# Side-chain replacements in a nanobody against a HicA family toxin

The nanobody covered an arginine-rich face of its target, a type II toxin-antitoxin system HicA family toxin. This surface consisted mostly of β-strands, bordered by a loop and a helical stretch. All structures and outcomes described here were predicted by a model, and none was measured.

Target sequence: MTPLPVVSARRLVEALEKIGYVVDRQRGSHLILRNQNPPHRRLTVPDHKEIAKGTLRAILRQAGLTVEEFQSLL

Starting nanobody: EVKLVESGGGLVQPGGSLRLSCAASGFSFSDSIMGWYRQTPGKQRDLVADIWDDGSTFYGDSVKGRFTISRDNTKNTVYLQMNSLKPEDTAVYYCAAFLLSIPGAEYWGQGTQVTVSS

Structure prediction before any mutation:
Amino acid sequence: MTPLPVVSARRLVEALEKIGYVVDRQRGSHLILRNQNPPHRRLTVPDHKEIAKGTLRAILRQAGLTVEEFQSLL
Amino acid sequence: EVKLVESGGGLVQPGGSLRLSCAASGFSFSDSIMGWYRQTPGKQRDLVADIWDDGSTFYGDSVKGRFTISRDNTKNTVYLQMNSLKPEDTAVYYCAAFLLSIPGAEYWGQGTQVTVSS
């Protein structure tokens, strides 16, 4: 099994952009993204130099990505 | 406990109007993007409209000019005014909340049926 990588918000956003997300706005310490492809889902990414593992798992689950798929986007 | 409760669905003639409401509780309403999505059998949910905490809106192309999303932060309620309804608007409409400050926090209502038929 591919281990969950340690990533910054910048790296995570760059990976999500490859599958259609764009940063819509920043609200405080959080980046708010929207997917440009239907169904235009929203994600909130904390603008941290290291994303907590639990938070990353929640974001990946919401985006519908396996760890392996996410790794391929880094 | 987060609750999103939709109301206002029903049967309406083509060209008619409906107003959907979604009452929200259990989270900071002002910390959210509120949205309406719809789903027909066998298809994925599709965004109808959403509205930011500051009132900025986004609409799906098929509903622009006919539907208006609004929010009342004093009543923790989001609305969808649907005018000039067409048979293709027939779907289950879901209220959704996406929290600005909590990654992964999204909540969905149970849905309300809208049927546009002669």

Residues are numbered sequentially along each chain, not by an antibody scheme. Each step was made on, and compared with, the current lead, meaning the best design up to that point.

## 1. Positions 52, 58, 99 and 103

Changing tryptophan 52 to aspartate and phenylalanine 58 to threonine in CDR2, with leucine 99 to asparagine and proline 103 to threonine in CDR3, greatly reduced predicted binding. No reliable complex emerged. Binder Trp52 had lain against target Asp24, Arg25, Arg27, Ile32 and Arg42, and binder Phe58 against target Arg34. Together, the polar replacements probably removed too much packing surface.

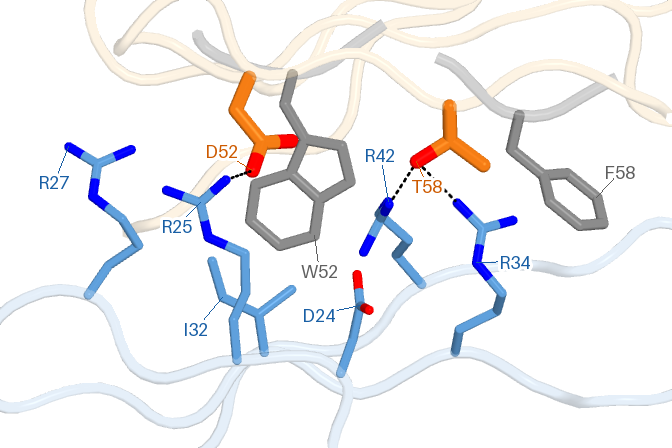
Tryptophan 52 to aspartate and phenylalanine 58 to threonine near target Ile32, Arg34 and Arg42, with old side chains gray, new ones orange and target residues blue. In every panel, a dashed line is a polar contact in that particular model; the text follows the consensus of the predictions, so the two can differ.

## 2. Positions 52 and 99

With tryptophan 52 to phenylalanine and leucine 99 to aspartate, the design came out behind in the prediction. Its placement was uncertain. Binder Leu99 had hydrogen-bonded to target Thr44 through its backbone, which aspartate could also supply, so that contact alone did not explain the loss.

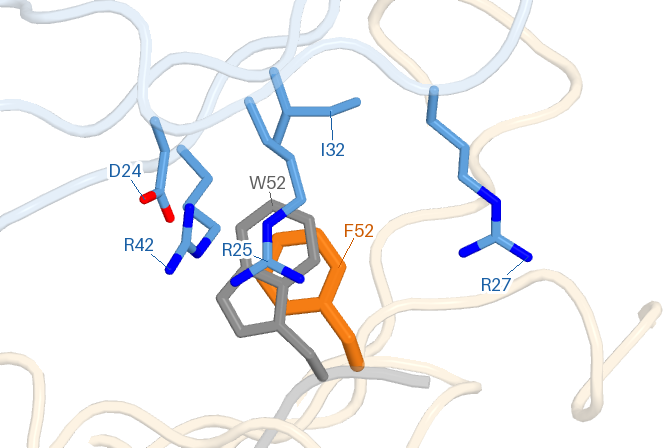
Tryptophan 52 to phenylalanine beside target Asp24, Arg25 and Ile32.

## 3. Position 100

A single CDR3 replacement, leucine 100 to isoleucine, improved predicted binding. Leucine had touched target Ile32; isoleucine also reached target Arg27 and made a backbone hydrogen bond to target Thr44. Its β-branched shape may have favored a strand-like backbone. Although binder Asp54 lost its salt bridge to target Arg27, this became the current lead.

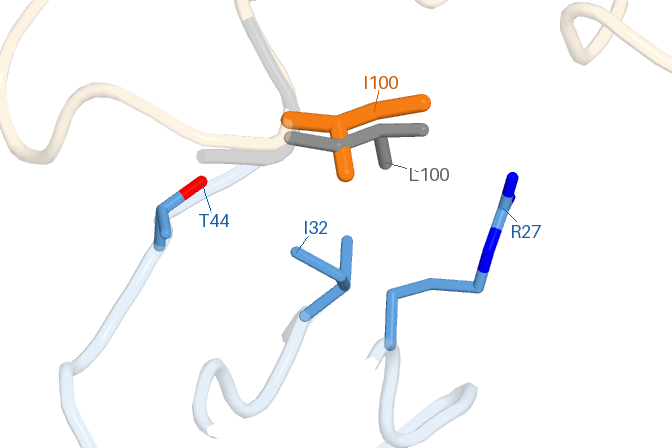
Leucine 100 to isoleucine with target Arg27, Ile32 and Thr44.

## 4. Positions 100 and 101

Predicted binding was reduced by isoleucine 100 to leucine combined with serine 101 to glutamate. The reversion gave up the contacts with target Arg27 and Thr44. Binder Glu101 only grazed target Arg27 and His30, lacking serine's backbone hydrogen bond to the latter.

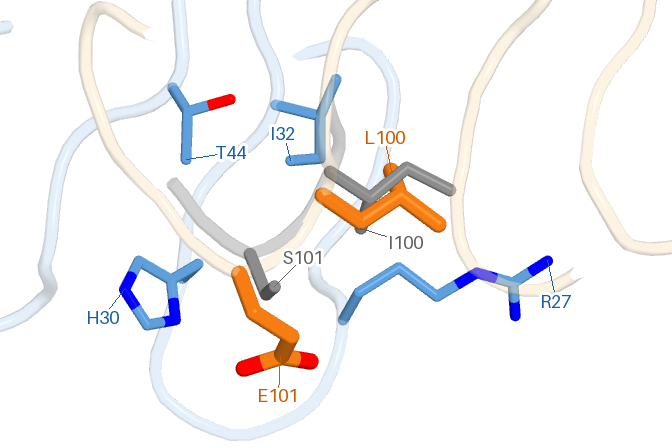
Isoleucine 100 to leucine and serine 101 to glutamate near target Arg27, His30 and Thr44.

## 5. Position 52

Changing tryptophan 52 to tyrosine left predicted binding essentially unchanged. Tyrosine preserved the packing and added hydrogen bonds to target Asp24 and Arg42, perhaps offset by a lost salt bridge between binder Glu106 and target Arg41. The current lead was retained.

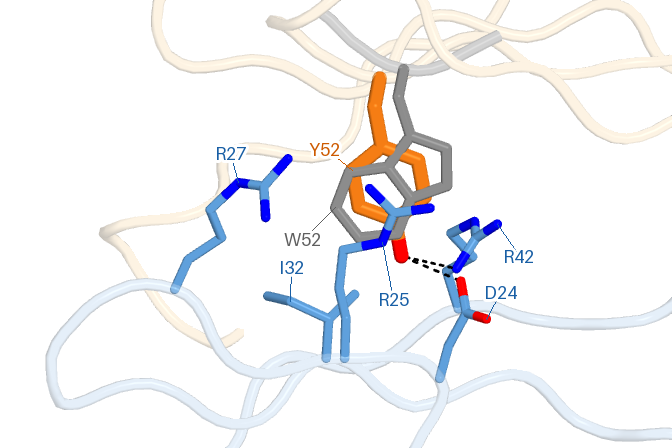
Tryptophan 52 to tyrosine with target Asp24, Ile32 and Arg42.

## 6. Positions 33 and 50

The pairing of isoleucine 33 to glutamine in CDR1 with aspartate 50 to glutamate in CDR2 came out far behind in the prediction. Both original residues had engaged target Arg42, isoleucine by packing and aspartate by a salt bridge. The variant could not be placed reliably, suggesting that this site needed a particular shape as well as negative charge.

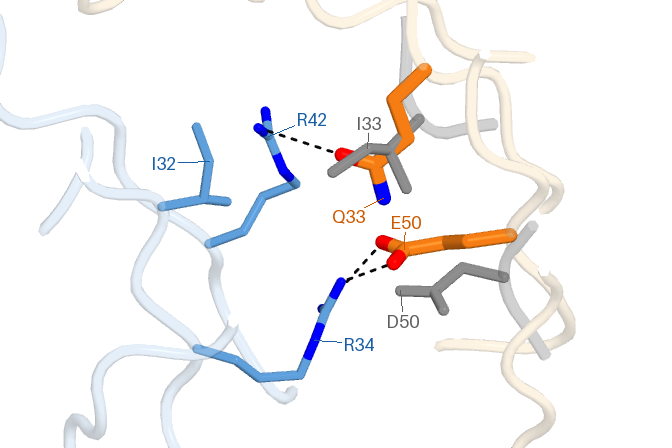
Isoleucine 33 to glutamine and aspartate 50 to glutamate near target Arg34 and Arg42.

## 7. Positions 33 and 52

Combining isoleucine 33 to leucine with tryptophan 52 to tyrosine improved predicted binding, and both were carried forward. Binder Tyr52 again hydrogen-bonded to target Asp24 and Arg42. Since tyrosine alone had been neutral, leucine appeared to make the difference, alone or in concert with it. Like isoleucine, it rested against target Arg42, so the contacts did not reveal why.

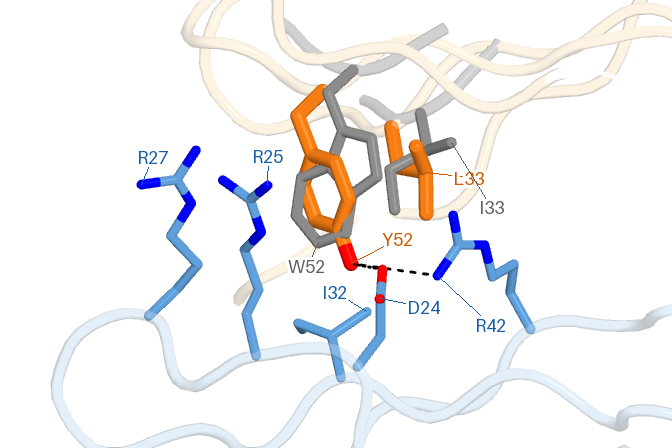
Isoleucine 33 to leucine and tryptophan 52 to tyrosine beside target Asp24, Ile32 and Arg42.

## 8. Positions 100 and 105

The variant with isoleucine 100 to leucine and alanine 105 to valine came out ahead in the prediction and became the current lead. In this background, either residue at binder position 100 met target Arg27 and Ile32. Valine just brushed target Gln62, whereas alanine had made no persistent contact. These small differences left the gain largely unexplained.

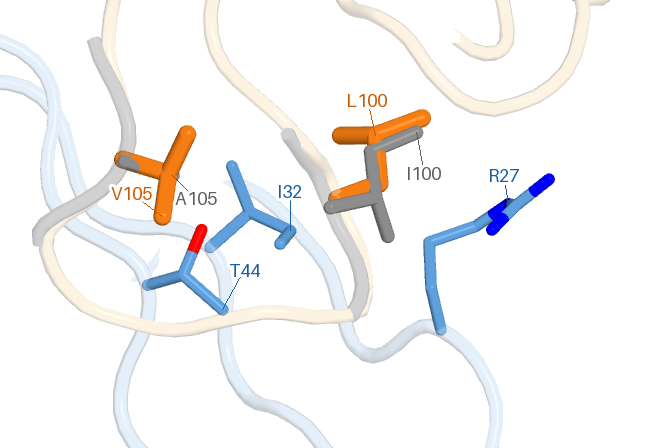
Isoleucine 100 to leucine and alanine 105 to valine, with target Arg27, Ile32 and Thr44.

## 9. Positions 52, 98, 99 and 102

Together, tyrosine 52 to phenylalanine, phenylalanine 98 to glycine, leucine 99 to aspartate and isoleucine 102 to arginine sharply reduced predicted binding. No dependable arrangement was found. Target Arg42 was deprived of both the hydroxyl of binder Tyr52 and the ring of binder Phe98, and glycine may also have loosened CDR3.

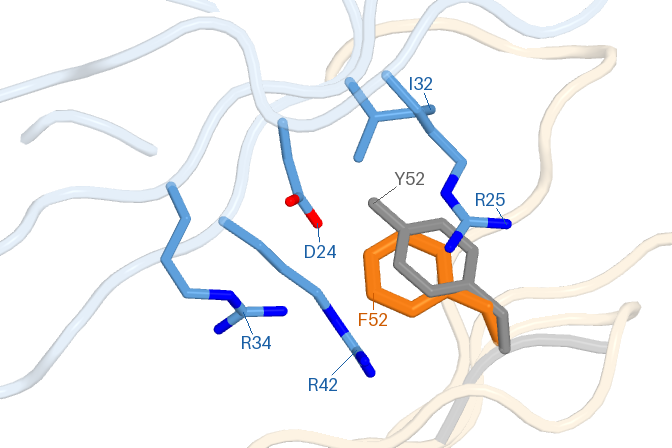
Tyrosine 52 to phenylalanine near target Asp24, Arg25 and Arg42.

## 10. Position 98

Changing only phenylalanine 98 to tyrosine put the design far behind in the prediction. The ring stayed against target Arg42, and tyrosine added hydrogen bonds to target Thr44. However, binder Tyr52 lost its bond to target Arg42, and binder Ser101 and Pro103 lost their contacts with target His30. Accommodating the hydroxyl apparently disturbed more than it contributed.

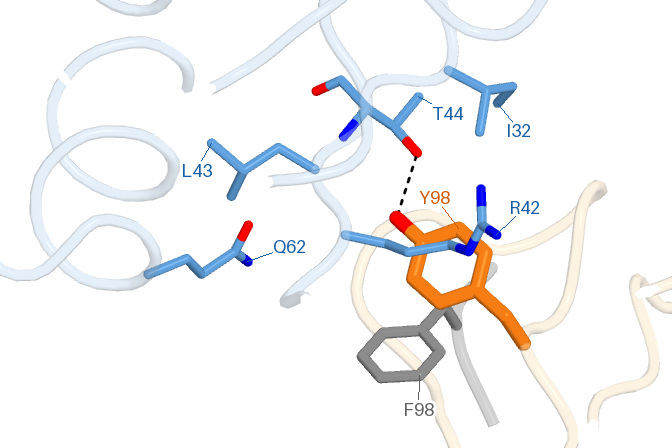
Phenylalanine 98 to tyrosine with target Arg42, Leu43 and Thr44.

## 11. Positions 58 and 101

The replacements phenylalanine 58 to tryptophan and serine 101 to glutamate reduced predicted binding. The larger ring extended from target Arg34 to His40, and glutamate formed a salt bridge with target Arg27. Hydrogen bonds lost elsewhere may have outweighed these gains: binder Tyr37 released the backbone of target His40, and binder Glu106 no longer bonded to target Gln62.

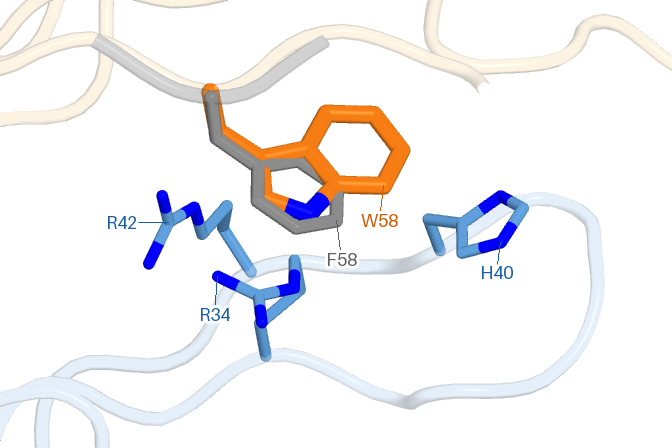
Phenylalanine 58 to tryptophan beside target Arg34, His40 and Arg42.

## 12. Positions 52, 56, 58 and 100

This step combined tyrosine 52 to glutamate, serine 56 to threonine, phenylalanine 58 to leucine and leucine 100 to isoleucine, and came out behind in the prediction. Binder Glu52 formed salt bridges with target Arg25, Arg27 and Arg42 but sat close to the like-charged target Asp24. Binder Thr56 lacked serine's hydrogen bond to target Arg25, and binder Leu58 scarcely reached target Arg34. Repulsion and thinner packing plausibly outweighed the new charge pairs.

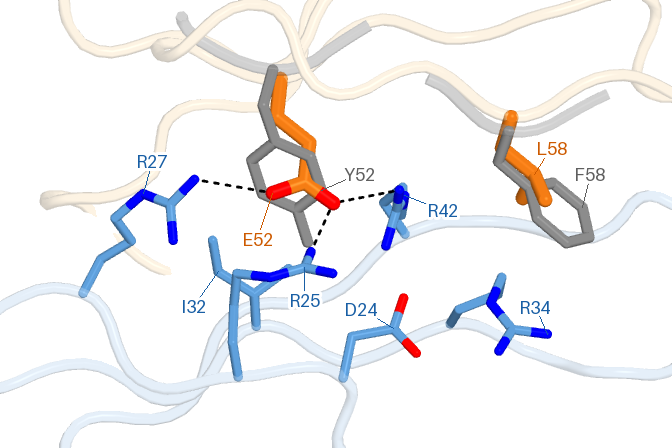
Tyrosine 52 to glutamate and phenylalanine 58 to leucine near target Asp24, Arg34 and Arg42.

## 13. Positions 52, 54, 100 and 101

After tyrosine 52 to asparagine, aspartate 54 to tyrosine, leucine 100 to glutamate and serine 101 to asparagine, predicted binding was greatly reduced. The complex was poorly defined. Likely costs included binder Asp54's salt bridge to target Arg25 and the nonpolar cover that binder Tyr52 and Leu100 had given target Ile32.

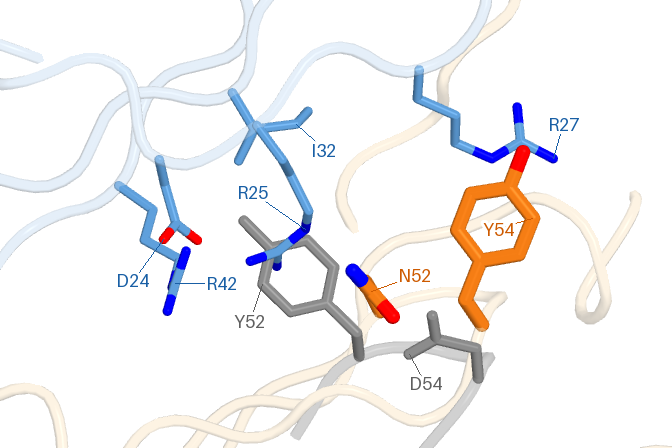
Tyrosine 52 to asparagine and aspartate 54 to tyrosine with target Asp24, Arg25 and Arg27.

## 14. Positions 33, 50, 58 and 101

A design carrying leucine 33 to methionine, aspartate 50 to isoleucine, phenylalanine 58 to valine and serine 101 to leucine fell far behind in the prediction. It had no trustworthy binding geometry. Isoleucine could not reproduce aspartate's salt bridge to target Arg42, and valine offered target Arg34 less surface, although no single cause was isolated.

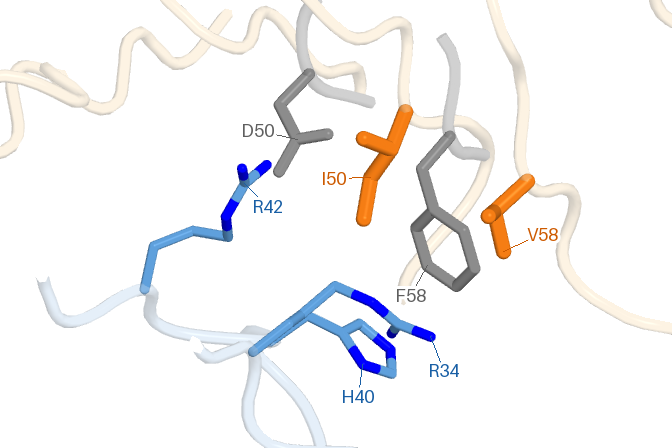
Phenylalanine 58 to valine and aspartate 50 to isoleucine near target Arg34, His40 and Arg42.

## 15. Positions 56 and 103

Changing serine 56 to methionine and proline 103 to leucine strongly reduced predicted binding. Methionine exchanged a hydrogen bond to target Arg25 for packing. Proline had nestled among target His30, Thr44, Pro46, Thr55 and Ile59, whereas leucine reached only Thr44 and Pro46. Binder Leu99 also lost its backbone bond to target Thr44, consistent with the rigid proline having shaped CDR3.

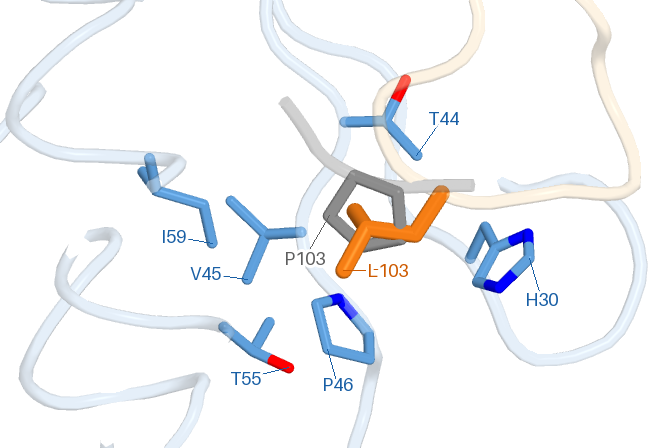
Proline 103 to leucine among target His30, Thr44, Pro46, Thr55 and Ile59.

## 16. Positions 58, 96, 98 and 101

With phenylalanine 58 to tryptophan, alanine 96 to tyrosine, phenylalanine 98 to leucine and serine 101 to glutamate, predicted binding was improved, and all four entered the current lead. Binder Tyr96 packed against target Arg42, where alanine had made no lasting contact, and binder Leu98 touched target Leu43 as well as Arg42. Binder Trp58 and Glu101 repeated their step 11 contacts, and binder Leu47 gained a backbone bond to target Pro39. Comparison with step 11 pointed to the changes at 96 and 98, without separating them.

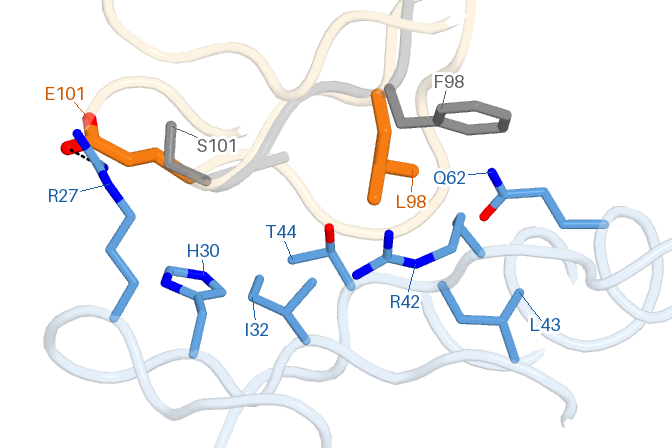
Phenylalanine 98 to leucine and serine 101 to glutamate with target Arg27, His30, Arg42 and Leu43.

## 17. Positions 50, 96, 100 and 106

Introducing aspartate 50 to threonine, tyrosine 96 to glutamine, leucine 100 to aspartate and glutamate 106 to arginine left the design far behind in the prediction. Its position on the target was unresolved. The replacements removed acidic and aromatic partners of target Arg42 and added positive charge facing a basic surface, both plausible penalties.

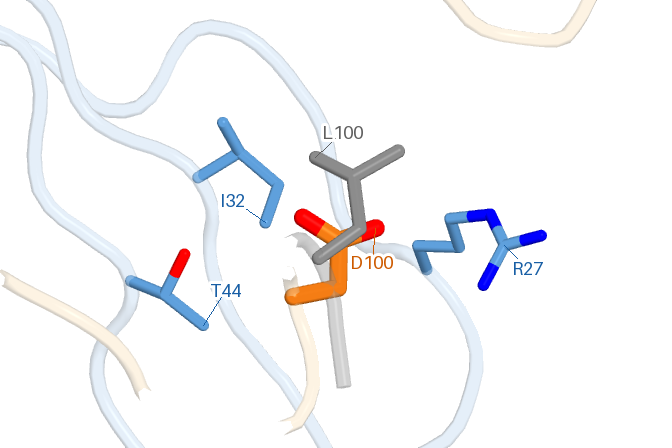
Leucine 100 to aspartate, with the variant laid onto the earlier design's pose, near target Arg27, Ile32 and Thr44.

## 18. Positions 52 and 106

Changing tyrosine 52 to phenylalanine and glutamate 106 to glutamine reduced predicted binding. Phenylalanine maintained the packing but could not hydrogen-bond to target Asp24 or Arg42. Glutamine still bonded to target Gln62 but no longer packed against it. Either the missing hydroxyl or the missing charge could have been responsible.

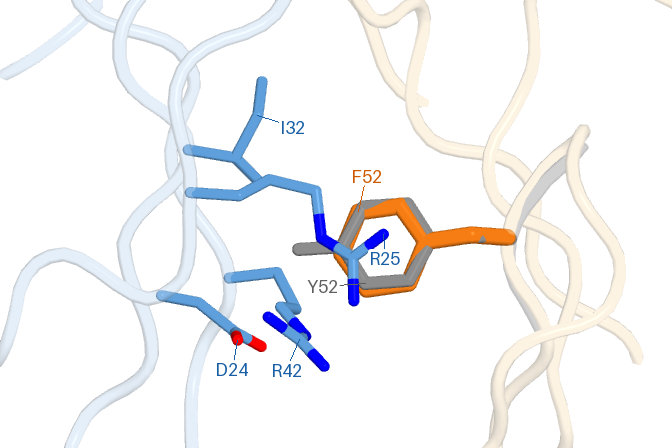
Tyrosine 52 to phenylalanine beside target Asp24, Arg25, Ile32 and Arg42.

## 19. Positions 98 and 104

The combination of leucine 98 to alanine and glycine 104 to tyrosine came out far behind in the prediction. Alanine gave up leucine's contacts with target Arg42 and Leu43, which binder Tyr104 now covered along with target Thr44. Binder Asp31 lost its salt bridge to target Arg27, and framework contacts with target Pro39 and His40 were lost, suggesting an unfavorable shift in the whole nanobody.

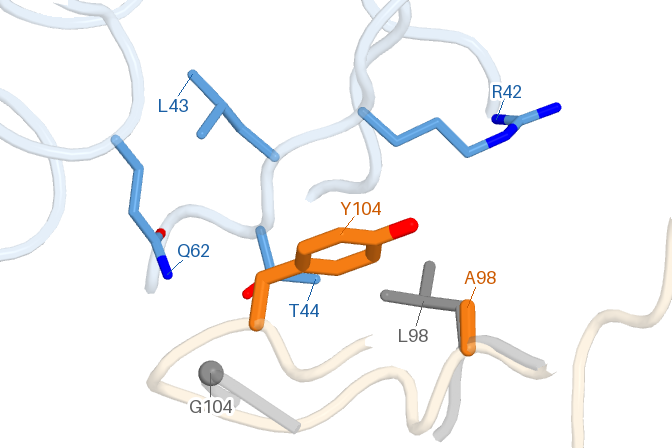
Glycine 104 to tyrosine and leucine 98 to alanine, with the old binder laid onto the new pose, near target Arg42, Leu43, Thr44 and Gln62.

## The resulting design and the target's preferences

The best design was that of step 16, whose predicted binding was greatly improved over the start. It carried the new residues Leu33, Tyr52, Trp58, Tyr96, Leu98, Glu101 and Val105.

Final nanobody: EVKLVESGGGLVQPGGSLRLSCAASGFSFSDSLMGWYRQTPGKQRDLVADIYDDGSTWYGDSVKGRFTISRDNTKNTVYLQMNSLKPEDTAVYYCYALLLEIPGVEYWGQGTQVTVSS

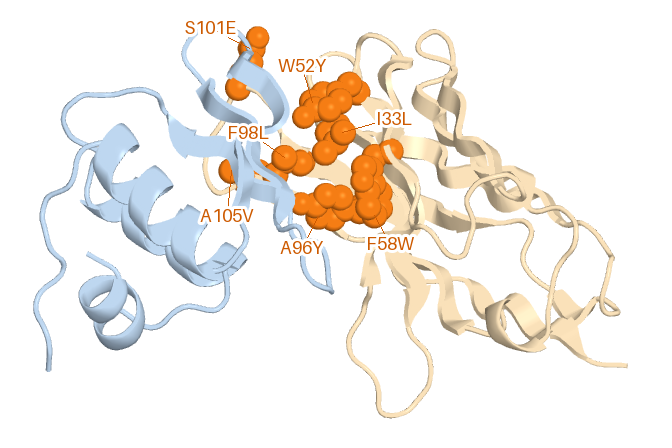
The whole final complex, with the target pale blue, the binder pale orange and side chains that differ from the start as orange spheres.

The predictions favored meeting the target's arginines with both charge and packing. Around target Arg42, this meant binder Asp50, leucines at 33 and 98, and tyrosines at 52 and 96, with Tyr52 also bonding to target Asp24. Acidic binder residues at 31, 53, 54 and 101 paired with target Arg25 or Arg27. An aromatic residue suited binder position 58 against target Arg34, and a branched nonpolar one suited position 100 over target Ile32. Binder Pro103, CDR3 backbone bonds to target His30 and Thr44, binder Glu106 against target Gln62, and framework contacts along target Pro38 to His40 completed the interface.

The predictions disfavored a tyrosine at binder position 98 where it was tested, along with combinations that replaced Asp50 or Pro103, removed the ring at 52 or 58, or put an acid at 99 or 100. Added hydrogen bonds and salt bridges were no guarantee of better predicted binding, particularly when established contacts were lost in exchange.